Student: Which surface of the target does this nanobody cover?

Tutor: The target is a DEAD/DEAH box helicase family protein from Gammaproteobacteria, possibly just one domain. The nanobody covers a patch of loops and neighbouring helices, with exposed backbone, a few leucines and charges of both signs. All structures and binding effects here are computed predictions that experiments would have to confirm.

Student: These are the sequences, numbered sequentially rather than by an antibody scheme.

Target: DEVGLGKTIEAGLVIHRQLLSGRANRVLILVPENLQHQWLVEMRRRFNLHVALFDAERFIESDASNPFEDTQLALVSLEWLGEDEKAQDALFAAGWDLLVVDEAHHL

Starting nanobody: DVQLQASGGGSVQAGGSLRLSCVASQNISDFNTIGWYRQVPGSQRERVALIMIVSIKYAGSVEGRFTISRDNAKNSIYLQMNNLKPEDSAVYYCRAQDTRPYWGQGTQVTVSS

The two are predicted to dock like this:
Amino acid sequence: DEVGLGKTIEAGLVIHRQLLSGRANRVLILVPENLQHQWLVEMRRRFNLHVALFDAERFIESDASNPFEDTQLALVSLEWLGEDEKAQDALFAAGWDLLVVDEAHHL
Amino acid sequence: DVQLQASGGGSVQAGGSLRLSCVASQNISDFNTIGWYRQVPGSQRERVALIMIVSIKYAGSVEGRFTISRDNAKNSIYLQMNNLKPEDSAVYYCRAQDTRPYWGQGTQVTVSS
Repeated sequence: DEVGLGKTIEAGLVIHRQLLSGRANRVLILVPENLQHQWLVEMRRRFNLHVALFDAERFIESDASNPFEDTQLALVSLEWLGEDEKAQDALFAAGWDLLVVDEAHHL
Repeated sequence: DVQLQASGGGSVQAGGSLRLSCVASQNISDFNTIGWYRQVPGSQRERVALIMIVSIKYAGSVEGRFTISRDNAKNSIYLQMNNLKPEDSAVYYCRAQDTRPYWGQGTQVTVSS
């Protein structure tokens, strides 16, 4: 909806500013699964930020011990993260400078 | 559809130097994270050096000896490896990432004592 788009733009401005100033290096974006595509597109189009999209398939396919450690900008589904203890452990262990959460209030 | 071509590996005695190159099929400025990894058979790939937005990160074991750089005009990423040690022997892979990772085919580095 229109309010959700405004939050994405506002968050993108913060992310972009923090990265360029050096105040944040590694950024984690947690969003509902149905908003992942919107976030990926808006970050690319408005800020030229290519966020790494994580899902179960990509997490399993990784040949690194913690795939989150290979990524500066990660976009992760709240639903997947809530269901996968290995993903939770890896995410927590990776360390992040900035956390952005877009929790769905709509049902 | 993004292709990365790694080269520059070879055999060298301990204490020597090598320079690895990786040429990308598209503009490397399109990638937020680019770097080098290495793998010894039977082990997981390990991060060696990454260029990220406004920062560069090195593995502790290579810091001070290896230098990553980029040349956007030549669409290339380099790894200068100095004071090489036998434990640096591995296949070295370049990696570039936008929304998904892309890997080069690797180049073998062998350091003899």

How do they meet?

Tutor: The binder's CDR1 touches target His50, while CDR2 reaches target Leu19, Leu20, Asn25 and Gln72. CDR3 lies against target Leu40, His50, Leu53 and Arg58. Framework arginines form salt bridges with target Asp63, Glu69 and Asp70.

Student: What does N32H+D98L+T99Q do to the nanobody?

Tutor: Predicted binding is about unchanged, so the starting design stays. Binder His32 keeps the hydrogen bond to target His50's backbone and also reaches target Asn48 and Leu49. Binder Leu98 still rests on target His50, and Gln99 preserves threonine's contacts with target Leu40, Leu53 and Arg58.

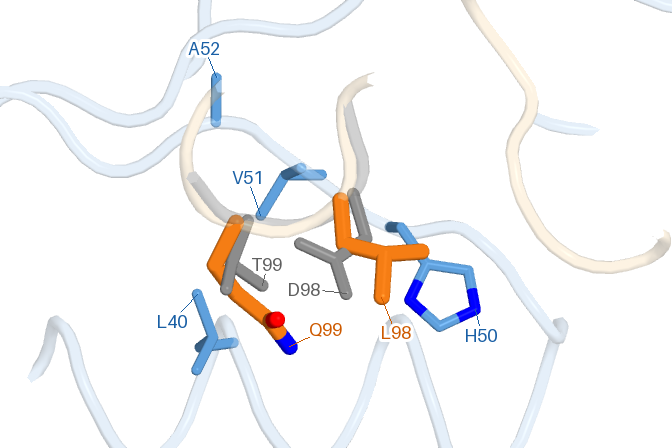
T99Q and D98L near target Leu40 and His50, with old side chains gray, new ones orange and target residues blue. In every panel, a dashed line is a polar contact in that particular model; some don't hold up in repeat predictions, and the text doesn't count them.

Student: And N32D+T99S+P101E?

Tutor: That is expected to hurt, and the model cannot place the variant reliably. Originally, binder Asn32 bonds to target His50's backbone, Thr99 leans on target Leu40, and Pro101 lies against target Arg58. Glutamate might seem a natural partner for that arginine, but nothing shows a pair forming.

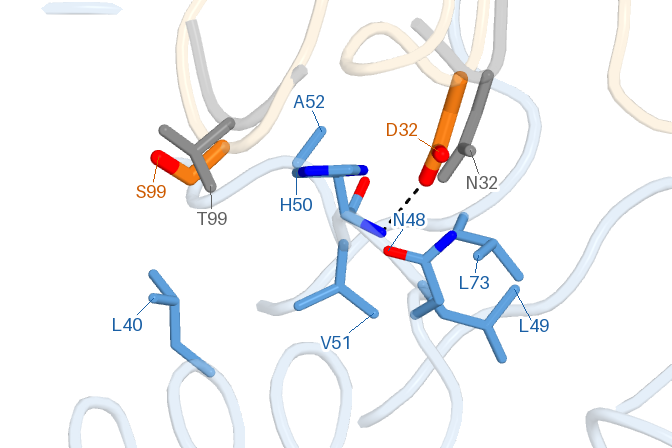
N32D and T99S beside target Leu40, His50 and Leu73.

Student: What about N32I+I53L+P101I?

Tutor: It is less likely to bind, by the model, with no trustworthy pose. Isoleucine at binder position 32 cannot hydrogen-bond through its side chain, and leucine reshapes binder Ile53, which fits against target Leu19 and Gln72. Either could matter, as could losing the proline.

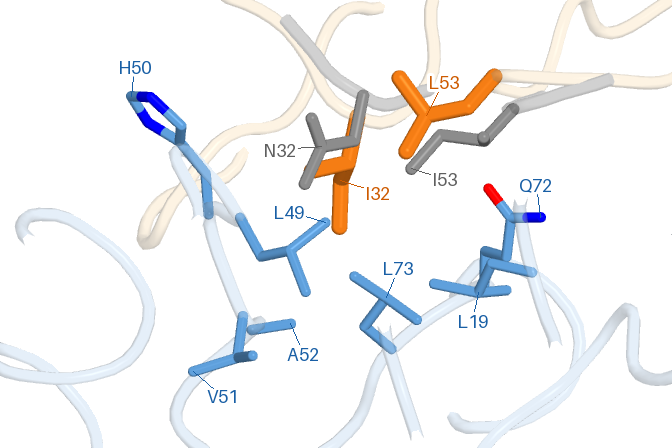
I53L and N32I, overlaid on the earlier design's pose, near target Leu19, His50 and Gln72.

Student: How does T33L+D98Y fare?

Tutor: The pair is expected to hurt. Binder Thr33 only grazes target Asp70 and Gln72, while Asp98 sits against target His50. Both replacements are bulkier, so crowding is possible, but the variant's placement is too uncertain to tell.

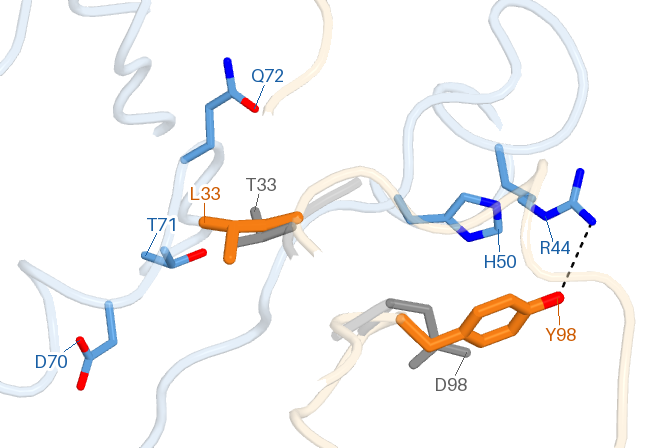
D98Y and T33L near target His50, Asp70 and Gln72.

Student: Next is T99N+P101M.

Tutor: Binding becomes less likely, by the model, and no dependable complex emerges. The substitutions replace the binder residues lying against target Leu40 and Arg58. Proline restricts backbone motion, so removing it may loosen CDR3.

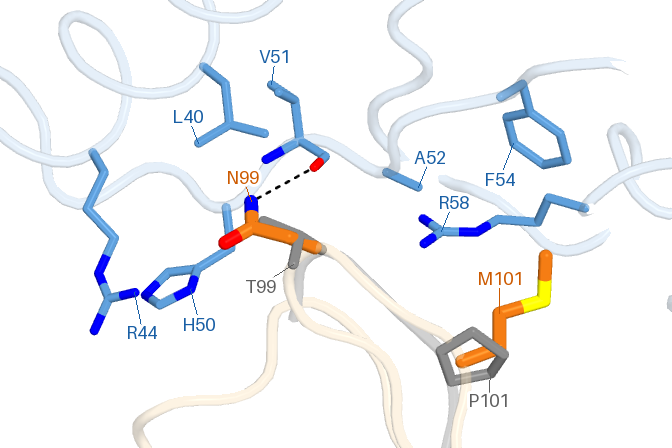
T99N and P101M with target Leu40, Phe54 and Arg58.

Student: What happens with N32H+M52R?

Tutor: This step is expected to hurt, and its pose is unresolved. Binder His32 is tolerated in the first step, so suspicion falls on swapping binder Met52, which contacts target Gln72, for a charged residue. That substitution is never tested alone, though.

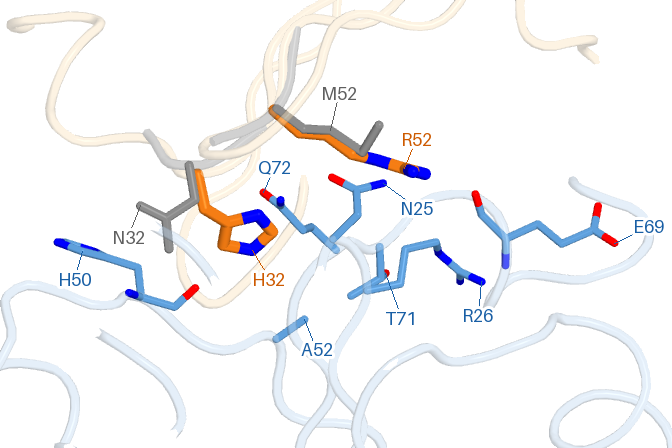
N32H and M52R, superimposed on the earlier design's pose, near target His50, Glu69 and Gln72.

Student: And D98E+T99R?

Tutor: The variant is less likely to bind, by the model. The binder residues facing target His50 and Leu40 both lengthen, and a positive charge arrives near target Arg58. Repulsion is plausible, though there is no reliable structure to check.

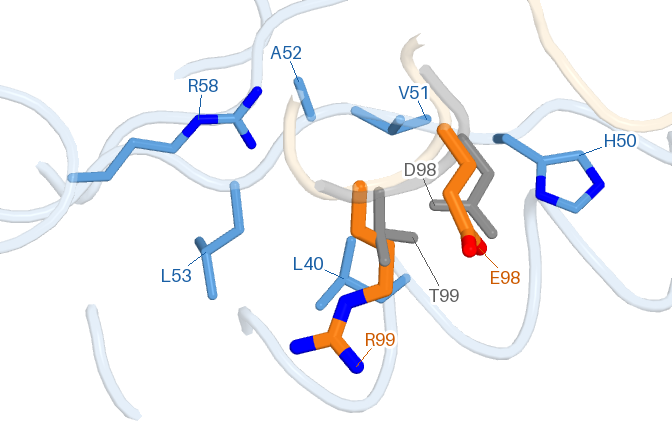
T99R and D98E near target Leu40, His50 and Arg58.

Student: What does M52G+T99V+P101V give?

Tutor: It is expected to hurt, again without a credible pose. Glycine removes the binder side chain touching target Gln72, while the valines alter the residues against target Leu40 and Arg58. Their separate effects cannot be untangled.

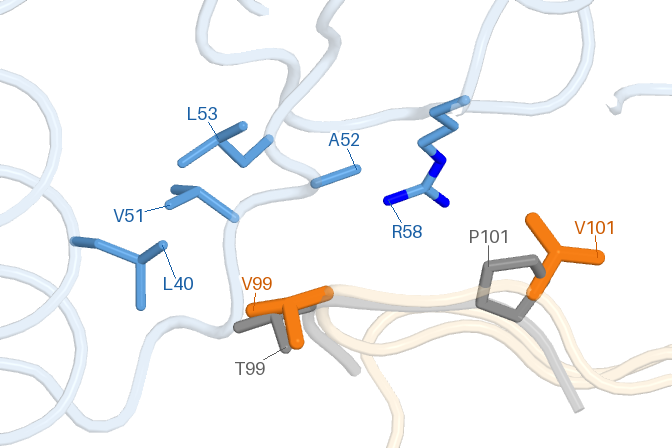
T99V and P101V beside target Leu40, Leu53 and Arg58.

Student: How about D98K+T99M?

Tutor: By the model, it is less likely to bind. Lysine reverses the binder's charge beside target His50, and methionine puts a long chain by target Leu40. With the docking uncertain, the contacts offer no explanation.

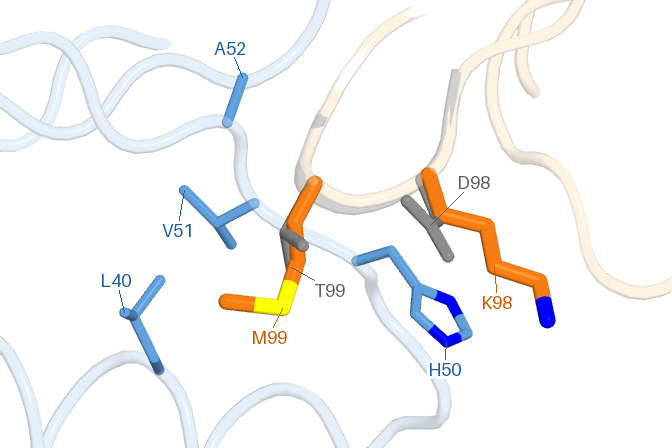
T99M and D98K near target Leu40 and His50.

Student: And D30Q+N32M+P101Y?

Tutor: These are expected to hurt, leaving no convincing arrangement and the starting design still ahead. Binder Asp30 only brushes target His50, but Asn32 bonds to its backbone, which methionine's side chain cannot do. Tyrosine also replaces the proline against target Arg58.

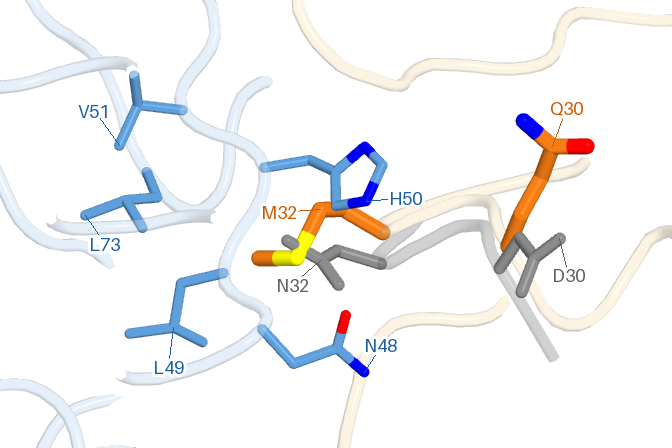
N32M and D30Q near target Asn48, His50 and Leu73.

Student: What comes of V54N+Q97E?

Tutor: This pair is expected to help and becomes the best design so far. Binder Val54 simply rests on target Leu20, whereas Asn54 hydrogen-bonds to the backbone of target Leu19 and Leu20. Binder Gln97 hardly engages the target, but Glu97 forms a salt bridge with target Arg58. Both look useful, although neither is isolated.

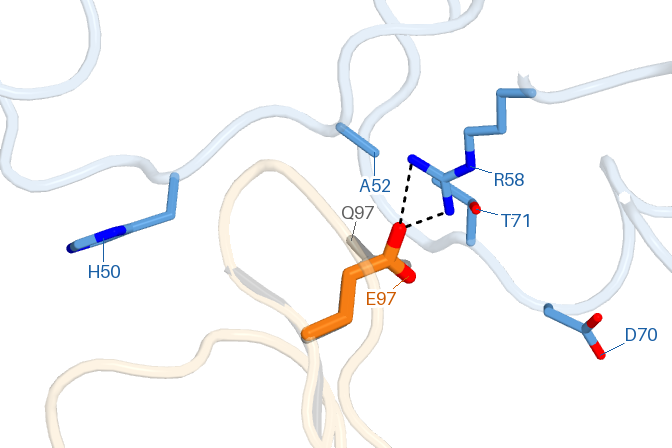
Q97E among target Ala52, Arg58, Asp70 and Thr71.

Student: Building on that, what does D30P+S55E+R95P do?

Tutor: It is expected to make little difference and is not kept. Binder Pro30 loses a backbone hydrogen bond with target His50, while Glu55 maintains serine's bond to target Asn25. Replacing binder Arg95 removes a like charge near target Arg58 but also a bond to target Asp70's backbone, so gains and losses may cancel.

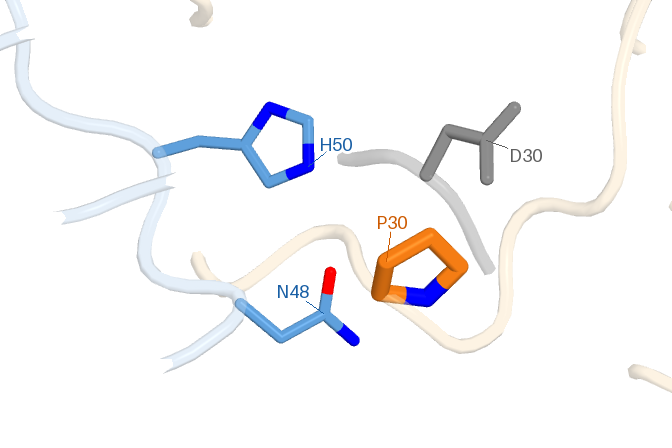
D30P next to target Asn48 and His50.

Student: And T33S+D98N+T99V?

Tutor: Compared with the best design so far, it is less likely to bind, by the model. Binder Asn98 still touches target His50, and Val99 keeps its backbone bonds but leaves target Leu40. Binder Ser33 no longer grazes target Gln72. Elsewhere, binder Arg47 loses its salt bridge to target Glu69, and Ile53 its contact with target Leu19.

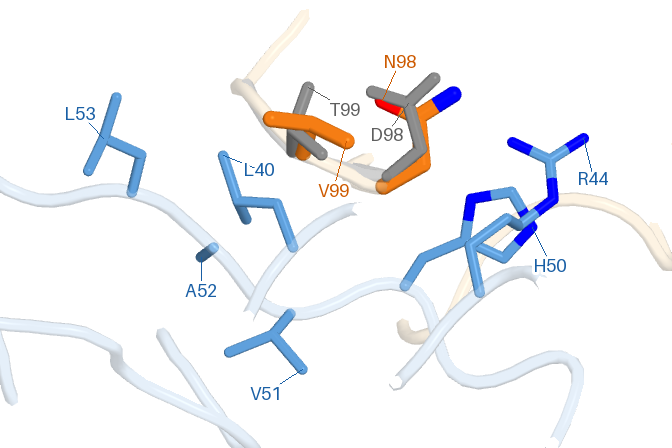
T99V and D98N near target Leu40, His50 and Leu53.

Student: What about D98V+T99V?

Tutor: This one is more likely to bind, by the model, and is carried forward. Binder Val99 trades contact with target Leu40 for Leu53, while Val98 only skims target His50. Binder Asn32 gains hydrogen bonds to the backbone of target Gln72 and Leu73. Since the previous step also has Val99, the contrast points to keeping Thr33, having valine at 98, or both.

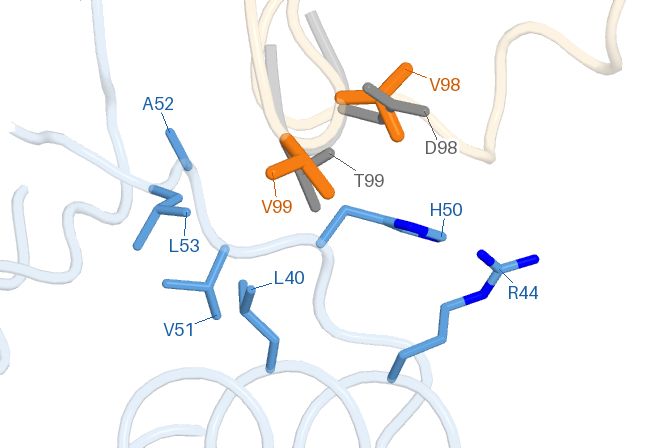
T99V and D98V near target Leu40, His50 and Leu53.

Student: How does D30A+N32D compare?

Tutor: It is expected to hurt. Binder Ala30 nearly loses touch with target His50. Binder Asp32 still bonds to that histidine, but no longer to the backbone of target Gln72 and Leu73, perhaps because aspartate lacks asparagine's hydrogen-bond donor. Neighbouring Thr33 also loses its hold on target Asp70, Thr71 and Gln72.

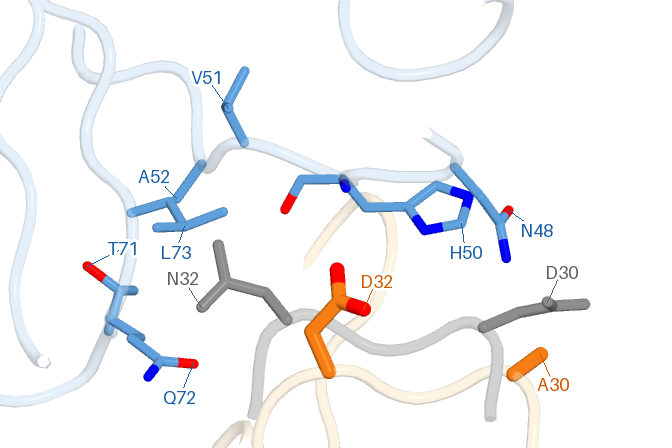
N32D and D30A near target His50, Gln72 and Leu73.

Student: And S55M+V99I?

Tutor: The model makes this variant less likely to bind. Binder Met55 touches target Asn25 but gives up serine's hydrogen bond. Binder Ile99 retains its backbone bonds yet, despite being larger, loses valine's packing against target Leu53. Either loss could contribute.

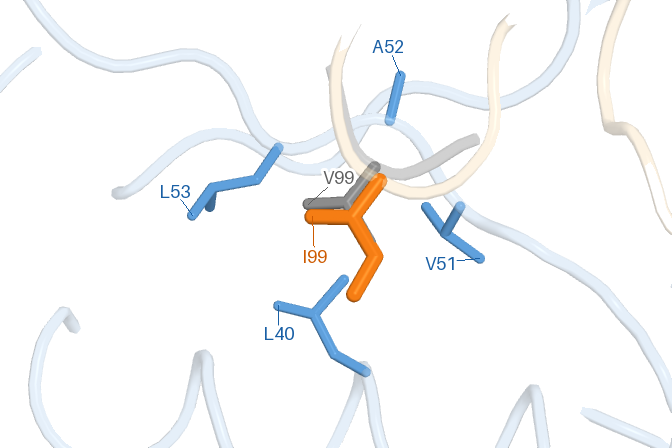
V99I with target Leu40, Ala52 and Leu53.

Student: What does D30S+V98I+V99T do?

Tutor: It is expected to help, giving a new best design so far. Binder Ser30 hydrogen-bonds to target His50, and Ile98 packs against that residue where valine hardly reaches. The restored Thr99 regains target Leu40, and binder Glu97 now touches target Thr71. A better fit around the histidine is plausible, but all three changes arrive together.

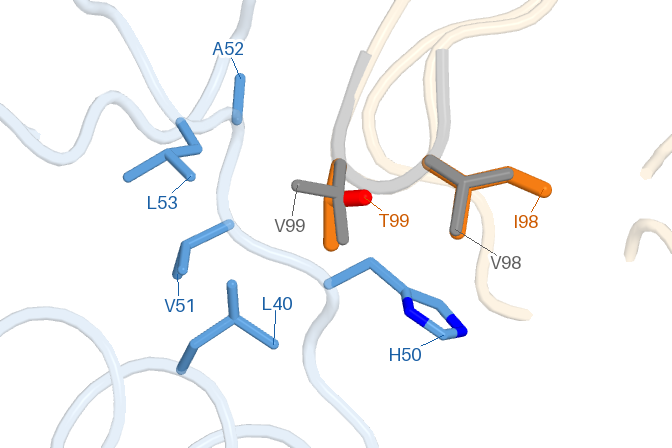
V99T and V98I beside target Leu40, His50 and Leu53.

Student: And T99R+R100S?

Tutor: That is expected to hurt. Binder Arg99 keeps the backbone bonds to target Leu53 and Arg58 but loses contact with target Leu40, while position 100 stays peripheral either way. The lost packing or a positive charge near target Arg58 may be responsible.

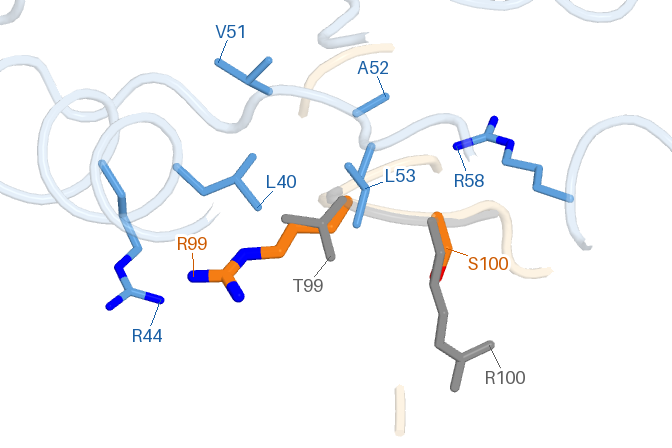
T99R and R100S near target Leu40, Arg44 and Arg58.

Student: Which design is best overall?

Tutor: The one carrying D30S+V54N+Q97E+D98I, with Thr99 back as it began. By the model, it is far more likely to bind than the starting nanobody, and its interface is confidently predicted.

Final nanobody: DVQLQASGGGSVQAGGSLRLSCVASQNISSFNTIGWYRQVPGSQRERVALIMINSIKYAGSVEGRFTISRDNAKNSIYLQMNNLKPEDSAVYYCRAEITRPYWGQGTQVTVSS

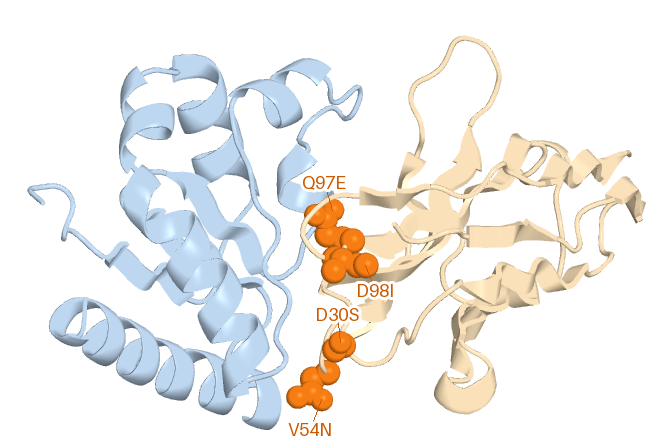
The final complex, with the target pale blue, the binder pale orange and side chains that differ from the start as orange spheres.

Student: So what does this target want from a binder?

Tutor: The predictions favor polar side chains that meet its exposed backbone: binder Asn32 for target His50, Gln72 and Leu73, Thr33 for target Asp70, and Asn54 for target Leu19 and Leu20. They also favor complementary charges, with binder Glu97 facing target Arg58 and Arg47 facing target Glu69 and Asp70.

Target His50 appears well served by a small polar residue at binder position 30 and a branched hydrophobic one at 98. Position 99 bonds through its backbone and accepts several side chains, with threonine or valine in the improved designs. Binder Tyr37, Met52, Ile53, Ser55 and Pro101 complete the main contacts.

The predictions argue against aspartate at 32, arginine at 99, and replacing Met52 or Pro101, since every variant with such a change is less likely to bind. Those changes always come with others, so each warning is an inference.